The target was an AAA family ATPase from Streptococcus.

Target sequence: MKIQLIGYAGAGKSTLAKKLARYYQIPFCHLDNIQFLPNWKSQSAENFNKILDLFLNNHDSWVIDGNYSKYHFNRRLEEADCIIFMNFPAYLSFFRVLKRYLRYRGHSRPDMAEGCLEKLDWEFIWRILYRGRNKKKRTIFEKICKDYSSKMVILKNQKEIDDFLKQQKIAES

Starting nanobody, numbered sequentially along the chain: QLQLVESGGGLVQAGGSMRLSCAASRNIPIQLWGWHRQAPGKQRELVAKIDVYSTEYADSVKGRFTISRDNTKNTVYLQMNSLKVEDTAVYYCAAVSLGRGGQYWGQGTQVTVSS

This is the structural model for those sequences.
């Protein structure tokens, strides 16, 4: 059993992926854990491919969380028995990011920089949401939806995630 | 082993309606149902699919066909309205069950639309 999760930032992909992997007792791969190394280093493309290739070759079942369309993407989509597309509306992603920002804001605000930091943080949040939903990413997801419709489950909000888990009889623990 | 059993096929006049059903032989969770069809000399194509809340339709059947599911009966339906001769094909149901590790297919049911 092979499950690929894809989707926009702030949709809770890793939470869902971990629950599925735990319930079905199958290997989990969070691609961000391959990409980011200790000491503020990014993984090289060559090593990313090697690590992912070994994972795919050594497991007959898996849950993979992450888009990373440059790394064995066609292989992951073809091998998957189910593709879960976390297609949250932009306003829900913005609200989740804003909620996290407001929690973080309470811990580090110099007086002189408060307005600048708050303005920069809002501009940064807006850029992340815009870049995470740019035309290139939307085009990639549209193509995947067209090509793999027969094995794609689309989840658009938390209620749909919860109903999906209830349909699997996965305990809400 | 999970088995999918289609029913409801047959001969129908153009412009008519027909309802296909597909039931799973075991009461297990099914995440995704699909209806596919294969016309003579053509490749099998997806007609409609349904997951938790989302439905998708082939452009050739949009507005005429409706997919639905009954989870208590582990059954999927395809309501086909305004049938055309071009809809003549063997119709297959498909299911994705994560607990059973894959995709499952029915044996197919013939739908013939006469002019």
């Amino acid at each position: 059993m092979k499950i690929q999760l894809i989707g926009y930032a702030g949709a809770g992909k890793s939470t869902l992926a971990k629950k599925l992997a735990r319930y079905y007792q199958i290997p989990f791969c969070h691609l961000d854990n391959i990409q980011f190394l200790p000491n503020w280093k990014s993984q090289s493309a060559e090593n990313f491919n090697k690590i992912l290739d070994l994972f795919l070759n050594n497991h007959d079942s898996w849950v993979i969380d992450g888009n990373y369309s440059k790394y064995h993407f066609n292989r992951r989509l073809e091998e998957a028995d189910c593709i879960i597309f976390m297609n949250f509306p932009a306003y829900l992603s913005f609200f989740r990011v804003l909620k996290r920002y407001l929690r973080y804001r309470g811990h580090s605000r110099p007086d002189m920089a408060e307005g600048c930091l708050e303005k920069l943080d809002w501009e940064f949040i807006w850029r992340i949401l815009y870049r995470g939903r740019n035309k290139k990413k939307r085009t990639i997801f549209e193509k995947i939806c067209k090509d793999y419709s027969s094995k794609m489950v689309i989840l658009k909000n938390q209620k749909e995630i919860d109903d999906f888990l209830k349909q699997q009889k996965i305990a809400e623990s | 082993q999970l088995q999918l059993v289609e029913s409801g096929g047959g001969l129908v006049q153009a412009g008519g309606s027909m309802r296909l059903s597909c039931a799973a032989s075991r009461n297990i969770p099914i995440q995704l149902w699909g209806w596919h069809r294969q016309a003579p000399g053509k490749q099998r194509e997806l007609v409609a699919k349904i997951d938790v809340y989302s439905t998708e339709y082939a452009d050739s059947v949009k507005g005429r066909f409706t997919i639905s599911r009954d989870n208590t009966k582990n059954t999927v339906y395809l309501q086909m309205n305004s049938l055309k001769v071009e809809d003549t094909a063997v119709y297959y149901c498909a299911a994705v069950s994560l607990g059973r590790g894959g995709q499952y297919w029915g044996q197919g049911t013939q739908v013939t639309v006469s002019s």

All structures and binding effects described here were computed, not measured.

Step 1 tested L98Y, and predicted binding worsened sharply. In the binder's CDR3, L98 had rested against a largely hydrophobic patch formed by target M1, I3, Y24 and C82. The variant could not be placed reliably on the target, so the cause was uncertain, but a hydroxyl group may be costly to bury in such surroundings.

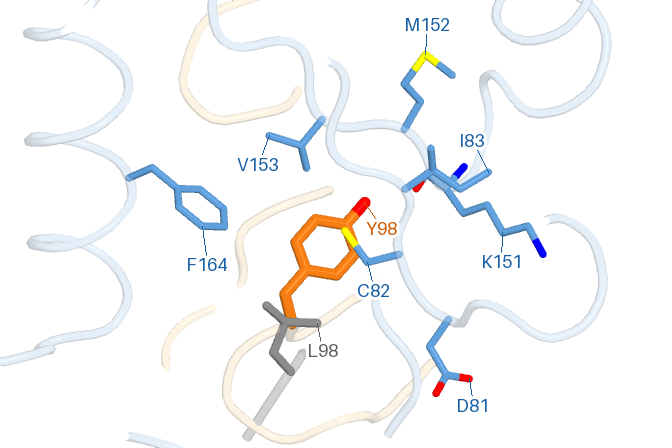
L98Y overlaid on the earlier pose near target C82, V153 and F164, with the old side chain gray, the new one orange and target residues blue. Each close-up shows one of several predicted models, with close polar atoms joined by dashes; the discussion ignores those that don't recur across predictions.

In step 2, the G102S form of the binder was predicted to grip the target less tightly. G102 in CDR3 had only grazed target D81, and the serine variant gave no dependable pose. So slight a contact did not explain the loss, though the loop may have needed glycine's backbone freedom.

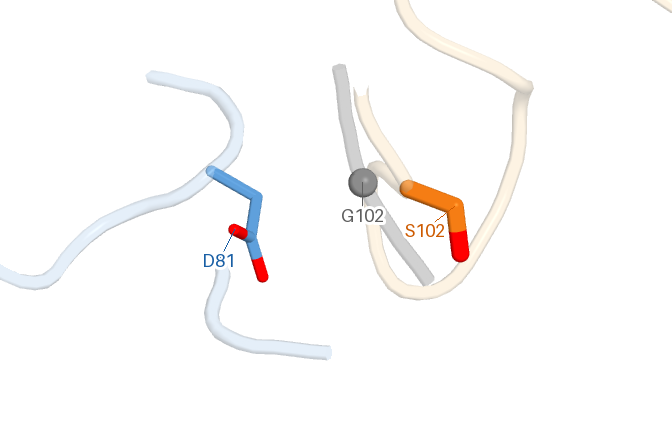
G102S overlaid on the earlier pose beside target D81.

Step 3, D51Y, gave what was expected to be a far worse binder. D51 in CDR2 had lain against target V153 and hydrogen-bonded to the backbone of I154. No clear binding mode emerged with tyrosine, whose ring was probably too large to replace a short carboxylate beside that strand.

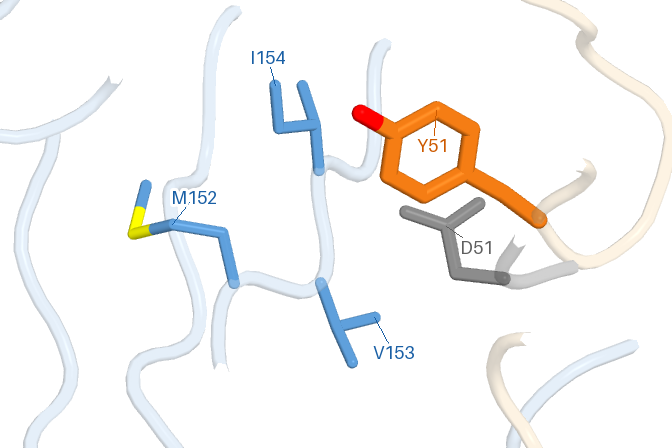
D51Y with target M152, V153 and I154.

With L98F in step 4, the binder was predicted to bind more readily, and this variant replaced the start as the incumbent. F98 kept leucine's contacts with target M1, I3, Y24 and C82 and also reached L20, I84 and F164. The larger nonpolar side chain appeared to fill the patch more completely. Since tyrosine differs only by its hydroxyl, that group became the likelier cause of the loss in step 1.

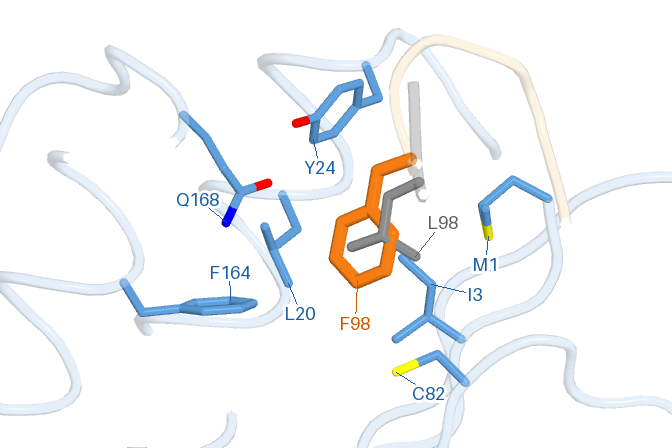
L98F among target M1, I3, L20, Y24, C82 and F164.

The mutation in step 5 was Q31P, and computed binding worsened. Q31 in CDR1 had touched target helix residues F164 and Q168 and hydrogen-bonded to the latter. Proline, which has no side-chain amide, kept only the packing against Q168. Binder P29 gained target K169 and binder F98 gained Q168, but F98 lost L20 and I84, suggesting that the disturbance had spread to the hydrophobic patch.

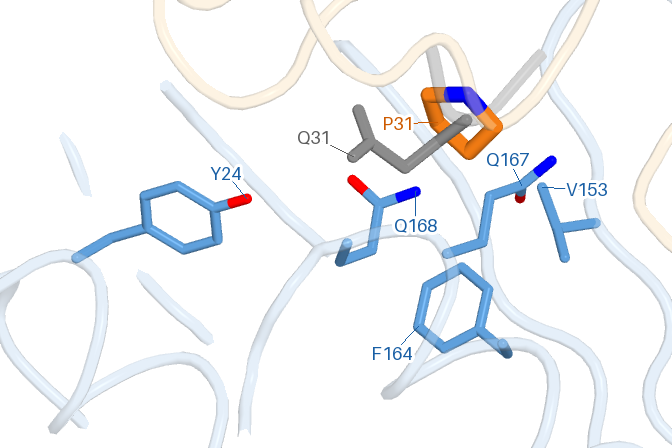
Q31P with target Y24, F164, Q167 and Q168.

The K49S form, in step 6, had a much weaker predicted grip. K49 in CDR2 had donated a hydrogen bond to the backbone of target M152. The variant's position on the target was unresolved, but serine was presumably too short to span the same gap.

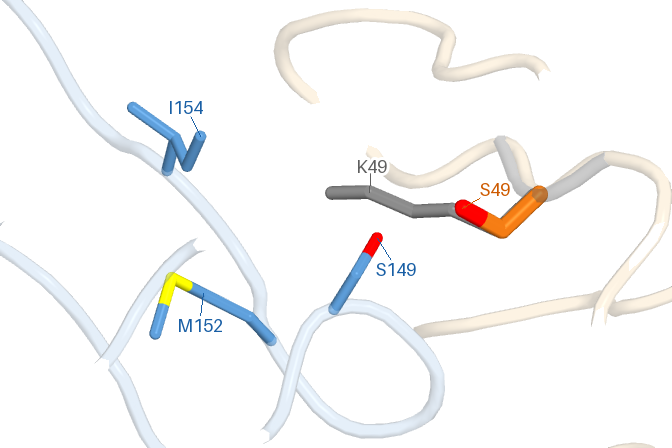
K49S overlaid on the earlier pose near target S149, M152 and I154.

Step 7, L32R/V96T, was modelled as a far poorer binder. L32 in CDR1 had leaned on target K151 and M152, while V96 in CDR3 had only skimmed M1, D81 and C82. Arginine may have been repelled by target K151, and threonine added polarity near the hydrophobic patch. No trustworthy pose was obtained, and the effects of the two mutations could not be separated.

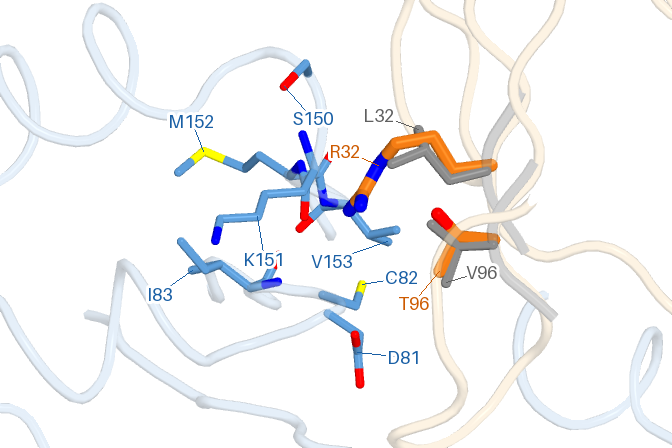
L32R/V96T overlaid on the earlier pose near target D81, C82, K151 and M152.

Carrying V96I in step 8, the binder was expected to engage the target more readily, and V96I/L98F became the incumbent. Where valine had made only glancing contacts, isoleucine settled against target K151. Its extra carbon probably let it reach the nonpolar stem of the lysine while preserving valine's branched shape.

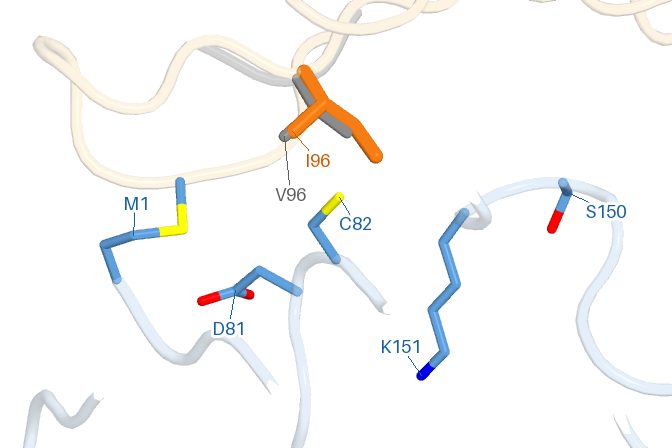
V96I with target M1, D81, C82 and K151.

Step 9 concerned Y53V, and predicted binding fell steeply. Y53 in CDR2 had hydrogen-bonded to target K159 and D163 and lain against E160 and D163, whereas valine retained only the E160 contact. The bond from binder D51 to the target I154 backbone also disappeared. Binder K49 gained packing and a backbone hydrogen bond at target S149, and binder V52 met D163, but these apparently could not offset the lost polar bonds.

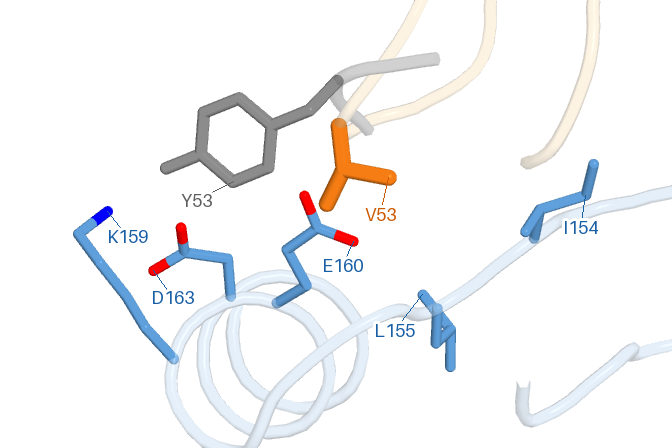
Y53V with target I154, K159, E160 and D163.

In step 10, the D51L form was computed to hold the target far less tightly, and it had no well-defined pose. Leucine is much closer to aspartate in shape than tyrosine is and might still have met target V153, but its side chain cannot bond to the I154 backbone. Together with step 3, this suggested that the position depended on hydrogen bonding as well as fit.

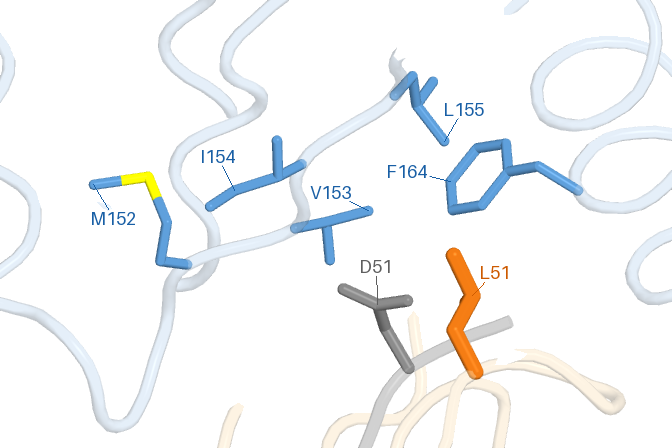
D51L with target M152, V153, I154 and F164.

Step 11, L32F, yielded a much worse predicted binder. L32 had sat against target K151 in the incumbent, and the phenylalanine variant could not be positioned with any certainty. The side chain remained hydrophobic, so the likely difficulty was fitting a rigid ring beside the target strand.

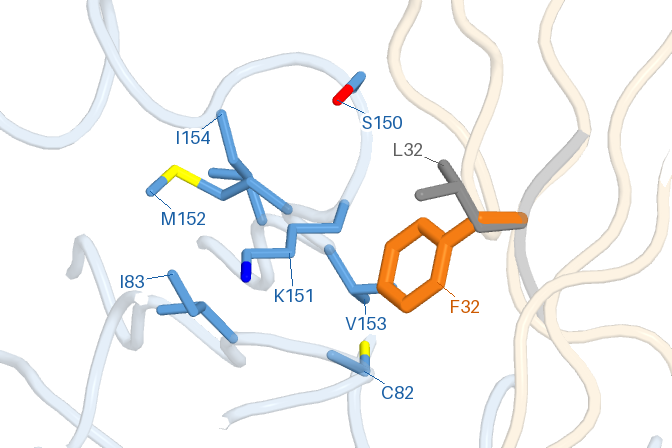
L32F overlaid on the earlier pose near target S150, K151, M152 and V153.

With L32M/F98M in step 12, the binder was predicted to bind far less readily. Flexible methionines replaced both the leucine on target K151 and the ring in the patch around target I3, Y24 and F164. Either might have fitted less snugly, but no reliable complex emerged and neither mutation was tested alone.

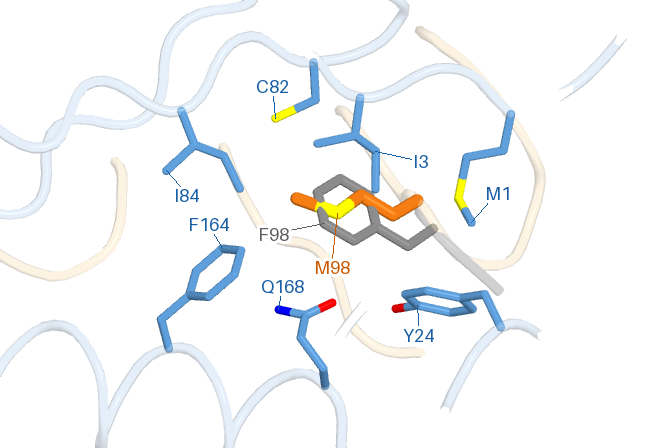
F98M among target M1, I3, Y24, C82, I84 and F164.

In step 13 the mutation was I96F, and modelled binding deteriorated greatly. I96 had rested on target K151, while the variant's contacts could not be established. Since isoleucine had outranked valine, the space here seemed to admit a little extra bulk but not an aromatic ring.

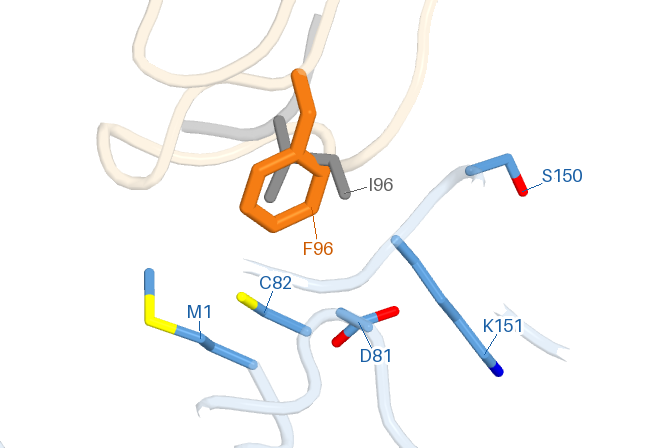
I96F with target M1, D81, C82 and K151.

The F98I form of step 14 was expected to grip much more loosely. Isoleucine still touched target M1, Y24, C82 and F164 but no longer reached I3, L20 or I84. New contacts from binder L32 to target S150 and V153 did not make up the difference. The shorter, branched side chain probably left the inner part of the patch unfilled.

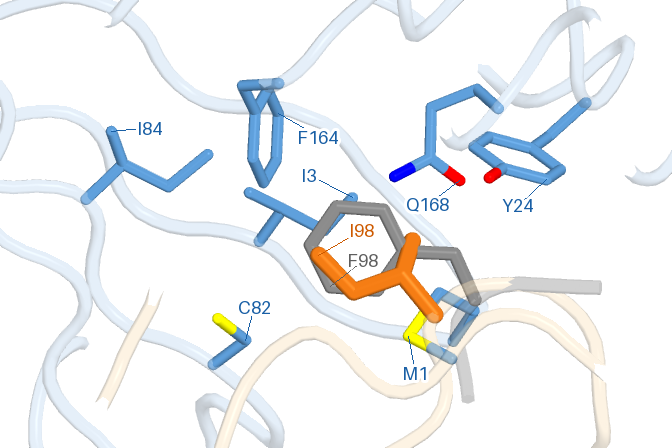
F98I among target M1, I3, Y24, C82, I84 and F164.

Step 15, G101V, was computed to be a far weaker binder, with no credible placement on the target. G101 in CDR3 had merely brushed target M1 and D81, too little to account for the result. As at position 102, a side chain may have strained the loop or crowded its neighbours.

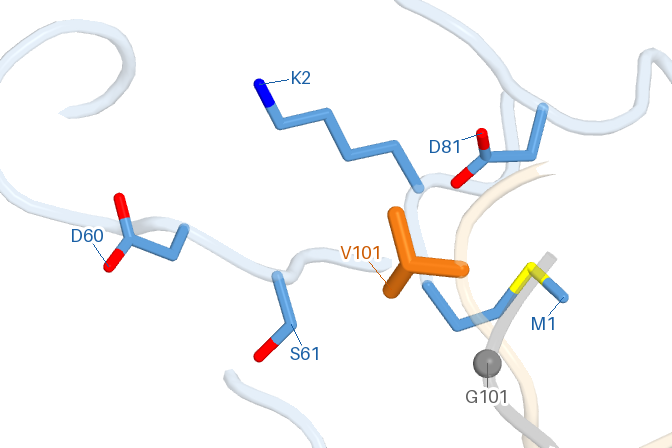
G101V overlaid on the earlier pose near target M1, K2, D60, S61 and D81.

Bearing Y53S/S54N in step 16, the binder was predicted to bind more readily and became the incumbent. In CDR2, S53 gave up tyrosine's bonds to target K159 and D163 and touched only E160, as valine had. However, where S54 had scarcely reached target I154 and K156, N54 hydrogen-bonded to the I154 backbone, K156 and E160, a mix suited to an amide that both donates and accepts. Binder K49 also gained packing and hydrogen bonds with target S149, and, unlike in step 9, binder D51 kept its bond. The new network plausibly outweighed the old one, although neither mutation could be credited alone.

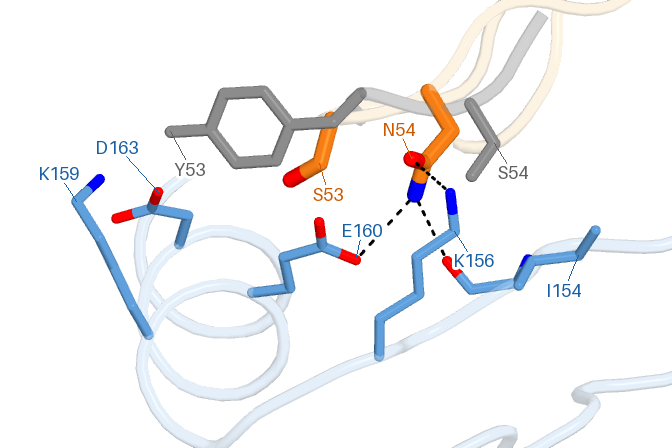
Y53S/S54N with target I154, K156, K159, E160 and D163.

The best design of the series carried Y53S/S54N/V96I/L98F. Its predicted binding was far better than that of the start, and its interface was modelled with confidence.

Final sequence: QLQLVESGGGLVQAGGSMRLSCAASRNIPIQLWGWHRQAPGKQRELVAKIDVSNTEYADSVKGRFTISRDNTKNTVYLQMNSLKVEDTAVYYCAAISFGRGGQYWGQGTQVTVSS

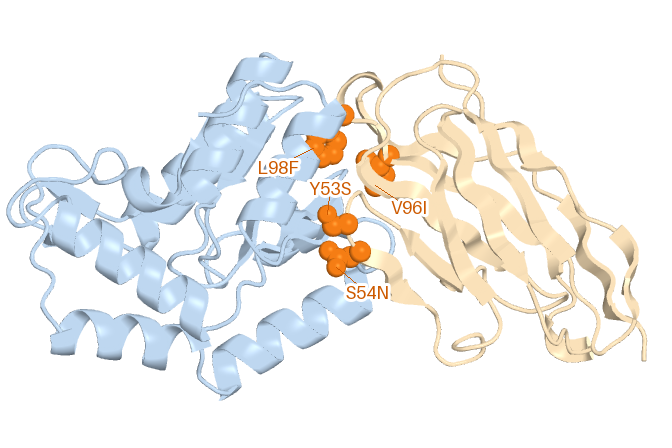
The whole final complex, with the target pale blue, the binder pale orange and the Y53S/S54N/V96I/L98F side chains as orange spheres.

Overall, the predictions favored a binder that filled the target's hydrophobic patch and hydrogen-bonded along the neighbouring strand. Phenylalanine at binder position 98 best suited the patch of target M1, I3, L20, Y24, C82, I84 and F164. The target backbone at M152 and I154 was served by a long donor, binder K49, and a short acceptor, D51, joined by the amide of N54 when paired with S53. Medium aliphatic side chains, binder L32 and I96, were preferred against target K151, while binder Q31 supplied packing and a hydrogen bond on the helix bearing F164 and Q168.

The predictions disfavored tyrosine or smaller aliphatic residues at binder position 98, aromatic rings at 32 and 96, and replacements that removed the hydrogen-bonding ability or reach of 31, 49 and 51. They also argued for keeping glycine at 101 and 102, and against surrendering the polar bonds of Y53 without new ones close beside it.